User: I have an antibody Fv designed against an NB-ARC domain-containing protein from grasses (Poaceae), possibly just one domain of it.

Target: MGMSIPGSTSRMEIKNTSGLSSERWESIPHLKFLNITELTIDNCVIDHCPLPKCILGWKSLRKLEIRRCEDIKSLPEWLGEMSSLTELIVETYWMETLHPCIRRLTNLQSLTLITCLNRFKERCKSGDDWINIKHIPHIQITDRNGRTEIISPSST

Starting design: VH: EVQLVESGGGLVRPGRSLRLSCTVSGFTFSDYNMSWVRQAPGKGLEWISFIRNKDKGYTKEYAASVKGRFTISRDDSKNIAYLQMNSLKTEDTAVYYCTRTNFPRLFQKGKHGDDVWGQGTTVTVSS VL: DIQMTQSPSSLSASVGDRVTITCRTSQDVEDLVAWYQQKPGKAPKLLIFDASKLQTGVPSRFSGSGSGTVFTLTISSLQPEDFAAYYCQQFLSRRLTFGQGTRLEIK

Folding the sequences together gives this model.
Amino acid sequence: MGMSIPGSTSRMEIKNTSGLSSERWESIPHLKFLNITELTIDNCVIDHCPLPKCILGWKSLRKLEIRRCEDIKSLPEWLGEMSSLTELIVETYWMETLHPCIRRLTNLQSLTLITCLNRFKERCKSGDDWINIKHIPHIQITDRNGRTEIISPSST
Amino acid sequence: EVQLVESGGGLVRPGRSLRLSCTVSGFTFSDYNMSWVRQAPGKGLEWISFIRNKDKGYTKEYAASVKGRFTISRDDSKNIAYLQMNSLKTEDTAVYYCTRTNFPRLFQKGKHGDDVWGQGTTVTVSS
Amino acid sequence: DIQMTQSPSSLSASVGDRVTITCRTSQDVEDLVAWYQQKPGKAPKLLIFDASKLQTGVPSRFSGSGSGTVFTLTISSLQPEDFAAYYCQQFLSRRLTFGQGTRLEIK
């Protein structure tokens, strides 16, 4: 497996996995015993599901970062139950809409979106997806050319 | 010299299956995405499918017209891409091209295009 | 799917003419459009990538322009070998759709 665990149980990074199924991911027995506060998923293919459901049990998780996962078309509905999250970073190539479950992340302080699609950006800024993220104090969207817009409820 | 050579075309009856092969030479196959593009007699080009390289997990996409019936695959050790075509219909009659397809990552400016094409192999689906 | 609509569907022109072929997209595709030439019985050949960049080995009489939803291929002075079919293709969406094609014929 292309999994690496840094020198502490508080951070985990999973990189460069191909063909990793949710069944194989969840069969790694030490994961449910970790006190992980930060998870990074980088350049992975996970059975068309962006995240393994076993992380619902990771009650200490504060930061979730998903980078370079080109297969991700949508975030899972159950992500909205991860009430401990304060920071979410999602790099998406093909995601056209942001799943409404984000509305349930009421402790989220920071949302960072990196997208290839201008339509996705506009939906988040002022379109149908804005209502699901407007509760978040700090919202940042970066487009495919690296240009970053800061969008917040207090912005004028 | 960079080459793509398709094989496996032929005459088949509707409902049957056929597997096309695309043999690759002259470049590091494992670094590139591959596509299949078809052209029905007298018609334009239709993109069918792509498969990404290993670094991208061999992820795939299909045109709506073939999704569920066709399967793209590759064997990097043999330098061959494949198109498995099941439940063939008369409207699948076409010349099938394999292509080397470039579409680089976010923040990278680079070529987006099919810069290498095979000669095509003809599939005829007829009762 | 992103629809790619080429105009005209066909045209007749003489050697030496300047011709322009247009590709309109149903959605903003930024600059992620390629143009191809296909001669009868032959495989397509890449002419232009990323809307305006000339592929290696393609004569400088070919040029491309546009961004967003409208793209053009221009041939500044037609040569006999340029009578062919031309296709645009977008690379923004996952399904890498082609235009329906434009036939360029000798007048």

How does the antibody sit?

Reply: The prediction cannot place it reliably on the target. Nothing here is measured in a lab: structures are predicted, and each effect is judged from the modelled interface. Each mutant is compared with the template, meaning the best design so far. Numbering runs sequentially along each chain and follows no antibody scheme.

User: What does light-chain L32N do?

Reply: Computed binding goes down. This CDR-L1 position trades a hydrophobic side chain for a polar amide, but neither version docks reliably, so no contact explains the drop.

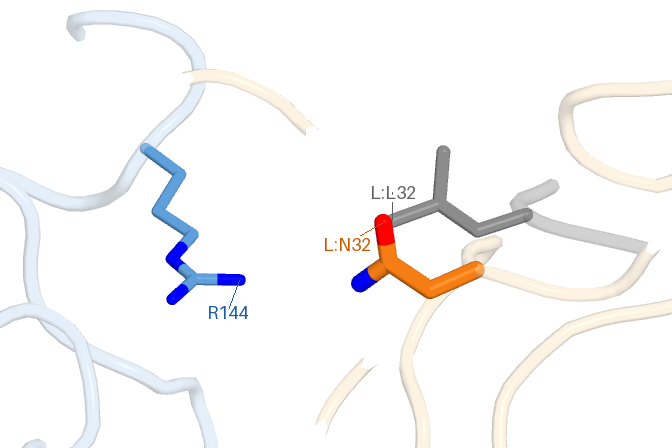
Light-chain L32N near target Arg144, with the old side chain gray, the new one orange and the target's residues blue. These views use one predicted model apiece and draw its polar contacts as dashes; a bond that most other predictions lack is treated as absent in the text.

User: And light-chain L92F?

Reply: It lowers computed binding. With an aromatic ring at this CDR-L3 position, the placement stays uncertain, and so does the cause.

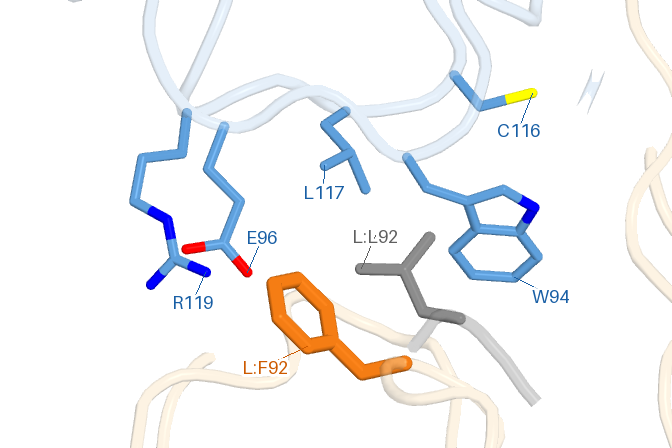
Light-chain L92F with target Trp94, Glu96, Cys116, Leu117 and Arg119.

User: What about light-chain L32F?

Reply: Computed binding goes up sharply, and this mutant becomes the template. The antibody now takes a definite position, with light-chain Phe32 against target Trp94 and Arg144. A flat ring suits both an indole and a guanidinium group, which may be why phenylalanine outdoes leucine and asparagine.

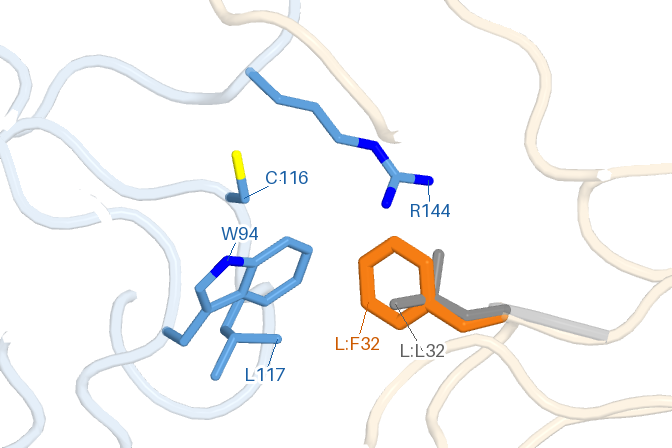
Light-chain L32F, the old binder laid onto the new pose, with target Trp94, Cys116, Leu117 and Arg144.

User: How does heavy-chain K56H fare?

Reply: Computed binding falls steeply. In CDR-H2, Lys56 hydrogen-bonds to target Asn43 and the backbone of Arg68, and lies against target Glu70 in a salt bridge. Histidine is shorter and mostly neutral, so it probably cannot keep those links, and the mutant has no dependable placement.

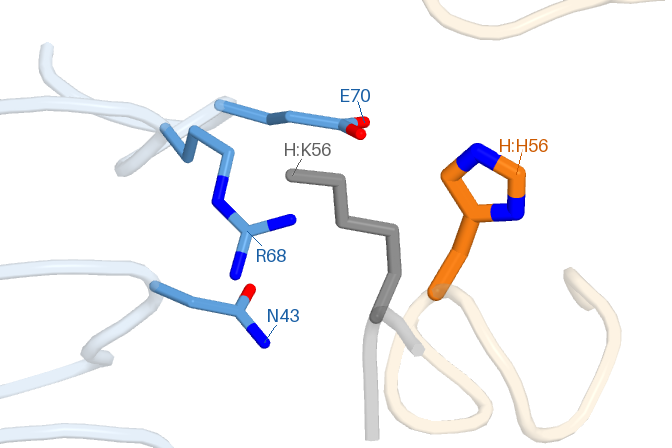
Heavy-chain K56H with target Asn43, Arg68 and Glu70.

User: What happens with light-chain L92Y?

Reply: There is a large drop in computed binding. Light-chain Leu92 rests against target Trp94, whereas tyrosine leaves the docking uncertain. Since phenylalanine also does worse than leucine, this spot seems to suit an aliphatic side chain better than a bulky ring.

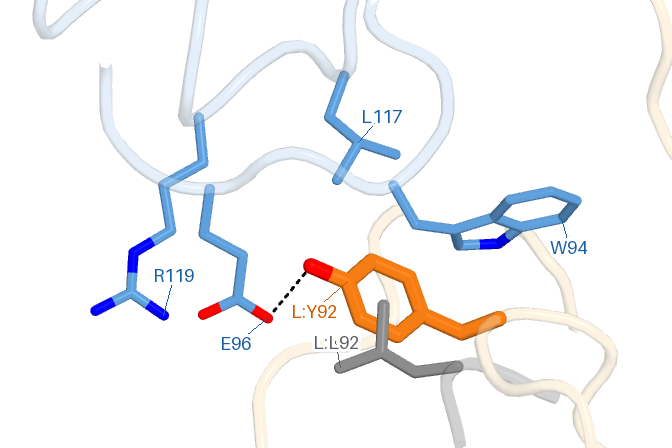
Light-chain L92Y with target Trp94, Glu96, Leu117 and Arg119.

User: And heavy-chain L106K?

Reply: Computed binding goes far down. Leu106 in CDR-H3 nestles among target Glu91, Tyr93, Ile114, Thr115, Cys116 and Arg144. Lysine would bring a charge into this partly hydrophobic pocket, next to an arginine, which may be why the antibody no longer settles in one place.

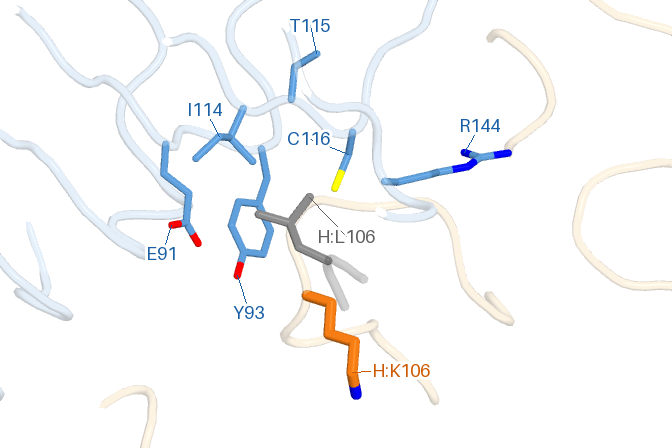
Heavy-chain L106K laid onto the earlier design's pose, with target Glu91, Tyr93, Ile114, Thr115, Cys116 and Arg144.

User: What does heavy-chain F107S do?

Reply: It sends computed binding down sharply. Heavy-chain Phe107 touches target Ile114, Thr142 and Gly146, and shares a backbone-to-backbone hydrogen bond with target Arg144. Serine holds no consistent contact, and the antibody shifts. Heavy-chain Asp55 loses its hydrogen bond to target Asn43, and heavy-chain Leu106 parts from target Glu91 and Cys116. The ring thus appears to anchor more than its own patch.

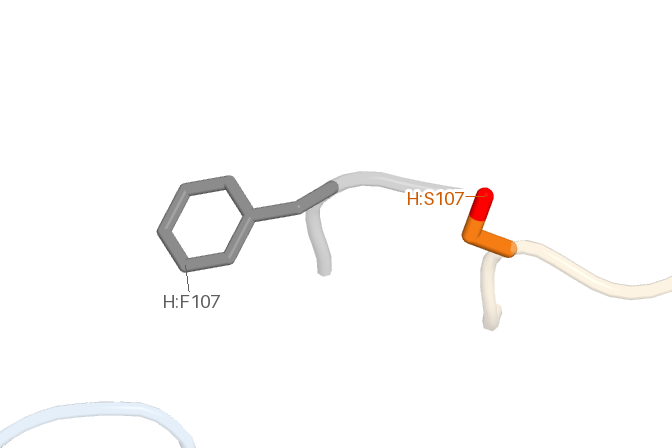
Heavy-chain F107S, the old binder laid onto the new pose, with no target residue near enough to draw.

User: How about light-chain E30N?

Reply: Computed binding drops a long way. Glu30 in CDR-L1 lies along target Leu117, Asn118 and Arg119, hydrogen-bonds to the backbone of the latter two, and forms a salt bridge with Arg119. Asparagine has less reach and no charge, a likely reason the docking becomes unreliable.

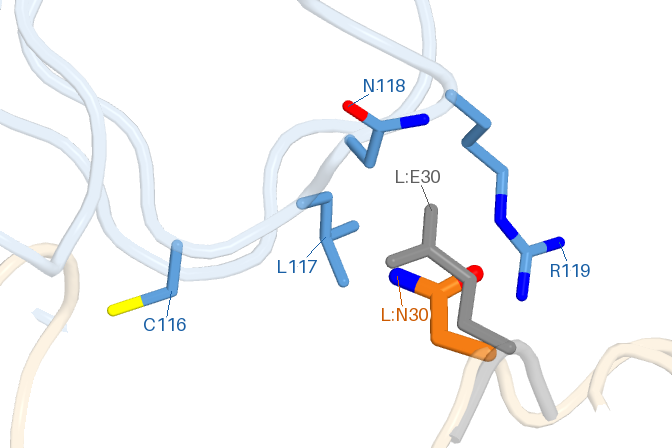
Light-chain E30N laid onto the earlier design's pose, with target Cys116, Leu117, Asn118 and Arg119.

User: And light-chain R94K?

Reply: Computed binding goes up, so R94K joins L32F in the template. The CDR-L3 arginine only grazes target Asp71, while lysine forms a salt bridge with it. The charge is unchanged, suggesting a better geometric fit. That apparently outweighs two side effects: heavy-chain Lys56 comes close to the similarly charged target Arg68, and light-chain Asp28 stops resting against target Arg119.

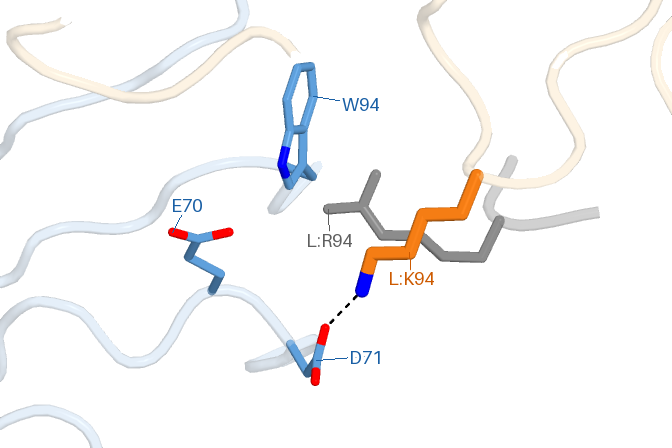
Light-chain R94K with target Glu70, Asp71 and Trp94.

User: What comes of light-chain D50N?

Reply: A steep fall in computed binding. Asp50 in CDR-L2 makes a salt bridge with target Arg144, and with asparagine the antibody cannot be placed with confidence. The two side chains are nearly the same size, which points to the lost charge.

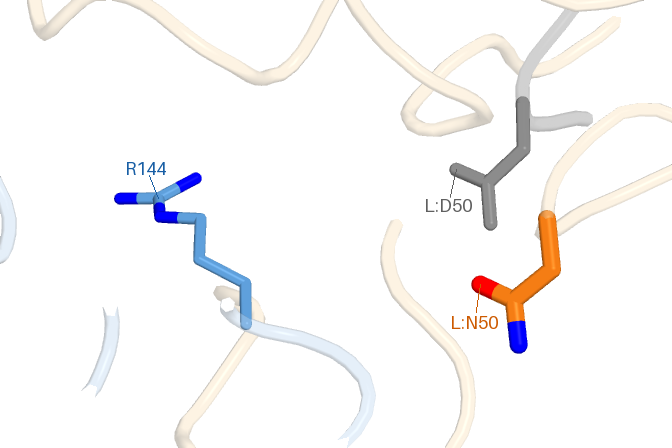
Light-chain D50N with target Arg144.

User: What about heavy-chain D55Y?

Reply: Computed binding is much lower. Asp55 in CDR-H2 pairs with target Arg68 and hydrogen-bonds through its backbone to target Asn43. Tyrosine removes the charge and adds bulk, and either could account for the mutant's uncertain placement.

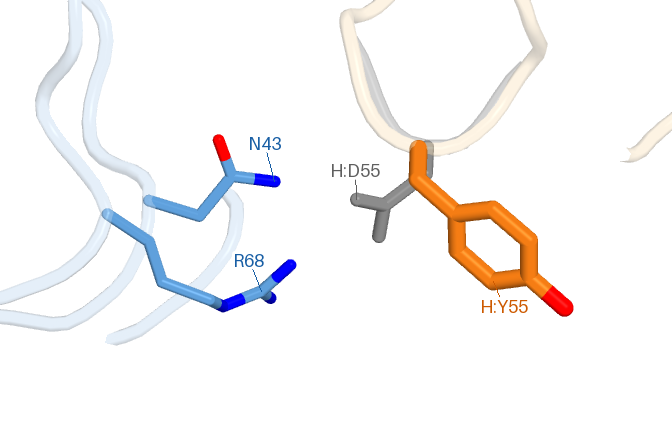
Heavy-chain D55Y laid onto the earlier design's pose, with target Asn43 and Arg68.

User: And heavy-chain K111P?

Reply: This raises computed binding and is carried into the template. Neither residue at this CDR-H3 position touches the target consistently, though heavy-chain Phe107 now also leans on target Arg144. Proline may stiffen the loop in a useful shape, but the contacts do not establish that.

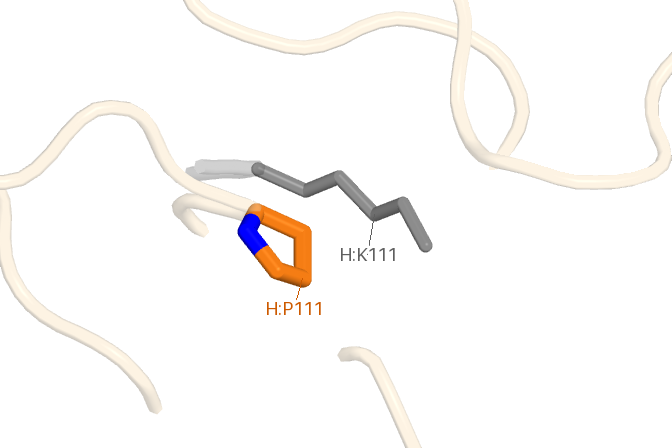
Heavy-chain K111P, with no target residue near enough to draw.

User: How does light-chain D28G fare?

Reply: Computed binding goes down. In the current template, light-chain Asp28 again rests against target Arg119 and hydrogen-bonds to it through its own backbone. Glycine keeps the bond but loses the packing, and may also loosen CDR-L1.

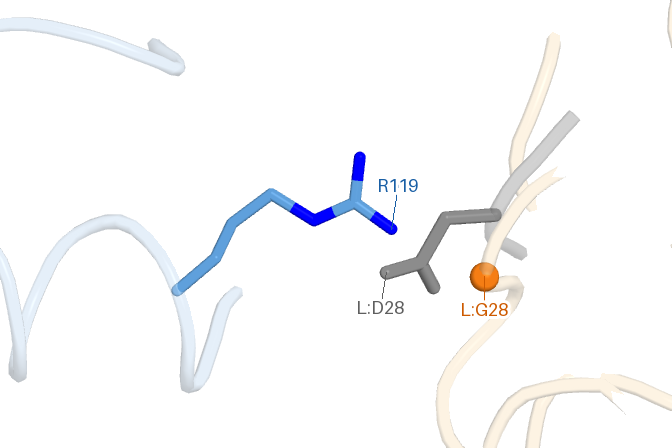
Light-chain D28G with target Arg119.

User: What does light-chain F32W do?

Reply: It brings computed binding down heavily. Tryptophan keeps the contact with target Trp94 but meets Cys116 and Leu117 instead of Arg144. Light-chain Leu92 swaps its packing against target Trp94 for a backbone hydrogen bond. Heavy-chain Arg52 gains a salt bridge with target Glu70, and heavy-chain Arg105 escapes the nearby positive charge of target Arg68, yet these apparent gains do not compensate. The larger ring probably disturbs the fit between target Trp94 and Arg144.

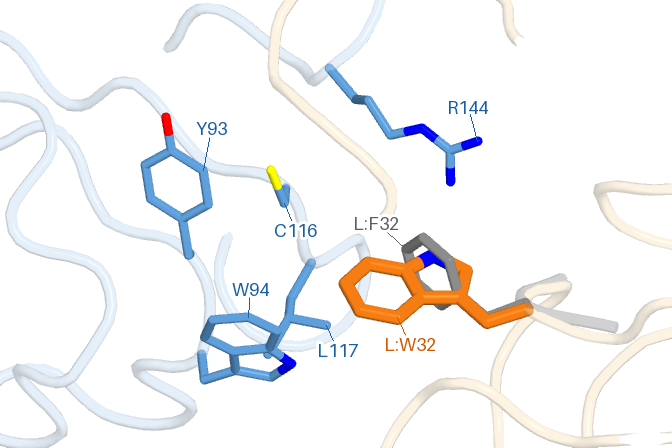
Light-chain F32W with target Tyr93, Trp94, Cys116, Leu117 and Arg144.

User: Which design comes out best?

Reply: The one carrying light-chain L32F/R94K and heavy-chain K111P. Its computed binding is far above that of the starting design, and its interface is predicted with confidence.

Its sequence: VH: EVQLVESGGGLVRPGRSLRLSCTVSGFTFSDYNMSWVRQAPGKGLEWISFIRNKDKGYTKEYAASVKGRFTISRDDSKNIAYLQMNSLKTEDTAVYYCTRTNFPRLFQKGPHGDDVWGQGTTVTVSS VL: DIQMTQSPSSLSASVGDRVTITCRTSQDVEDFVAWYQQKPGKAPKLLIFDASKLQTGVPSRFSGSGSGTVFTLTISSLQPEDFAAYYCQQFLSKRLTFGQGTRLEIK

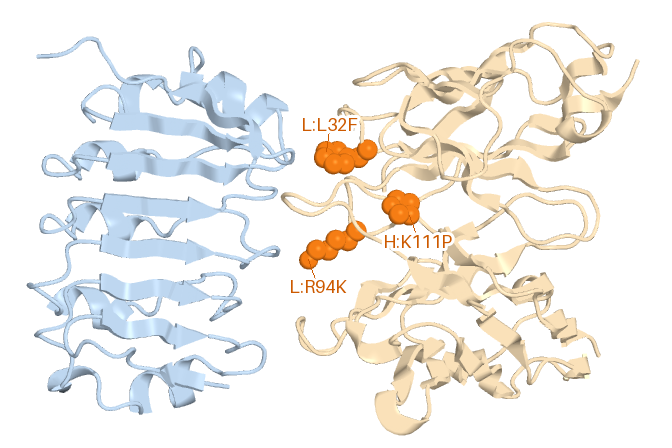
The whole final complex, with the target pale blue, the binder pale orange and the side chains that differ from the start as orange spheres.

User: So what does this target want from a binder?

Reply: The predictions favor a hydrophobic core ringed by complementary charges. In the core, heavy-chain Leu106 and Phe107 cover the patch around target Ile114, light-chain Leu92 and heavy-chain Pro104 meet target Trp94, and light-chain Phe32 spans target Trp94 and Arg144.

Around it, they favor acids facing the target's arginines: light-chain Glu30 for Arg119, heavy-chain Asp55 for Arg68, and light-chain Asp31 and Asp50 for Arg144, although only Asp31 shows that bridge in the best design. The target's Glu70 and Asp71 are well matched by lysines at heavy-chain 56 and light-chain 94, respectively. Proline is preferred to lysine at heavy-chain 111, perhaps for loop shape.

Predicted binding suffers when these charge pairs are broken, when polar residues enter the core, or when light-chain Asp28 is trimmed to glycine. Extra bulk is also disfavored, whether as tryptophan at light-chain 32 or an aromatic ring at light-chain 92.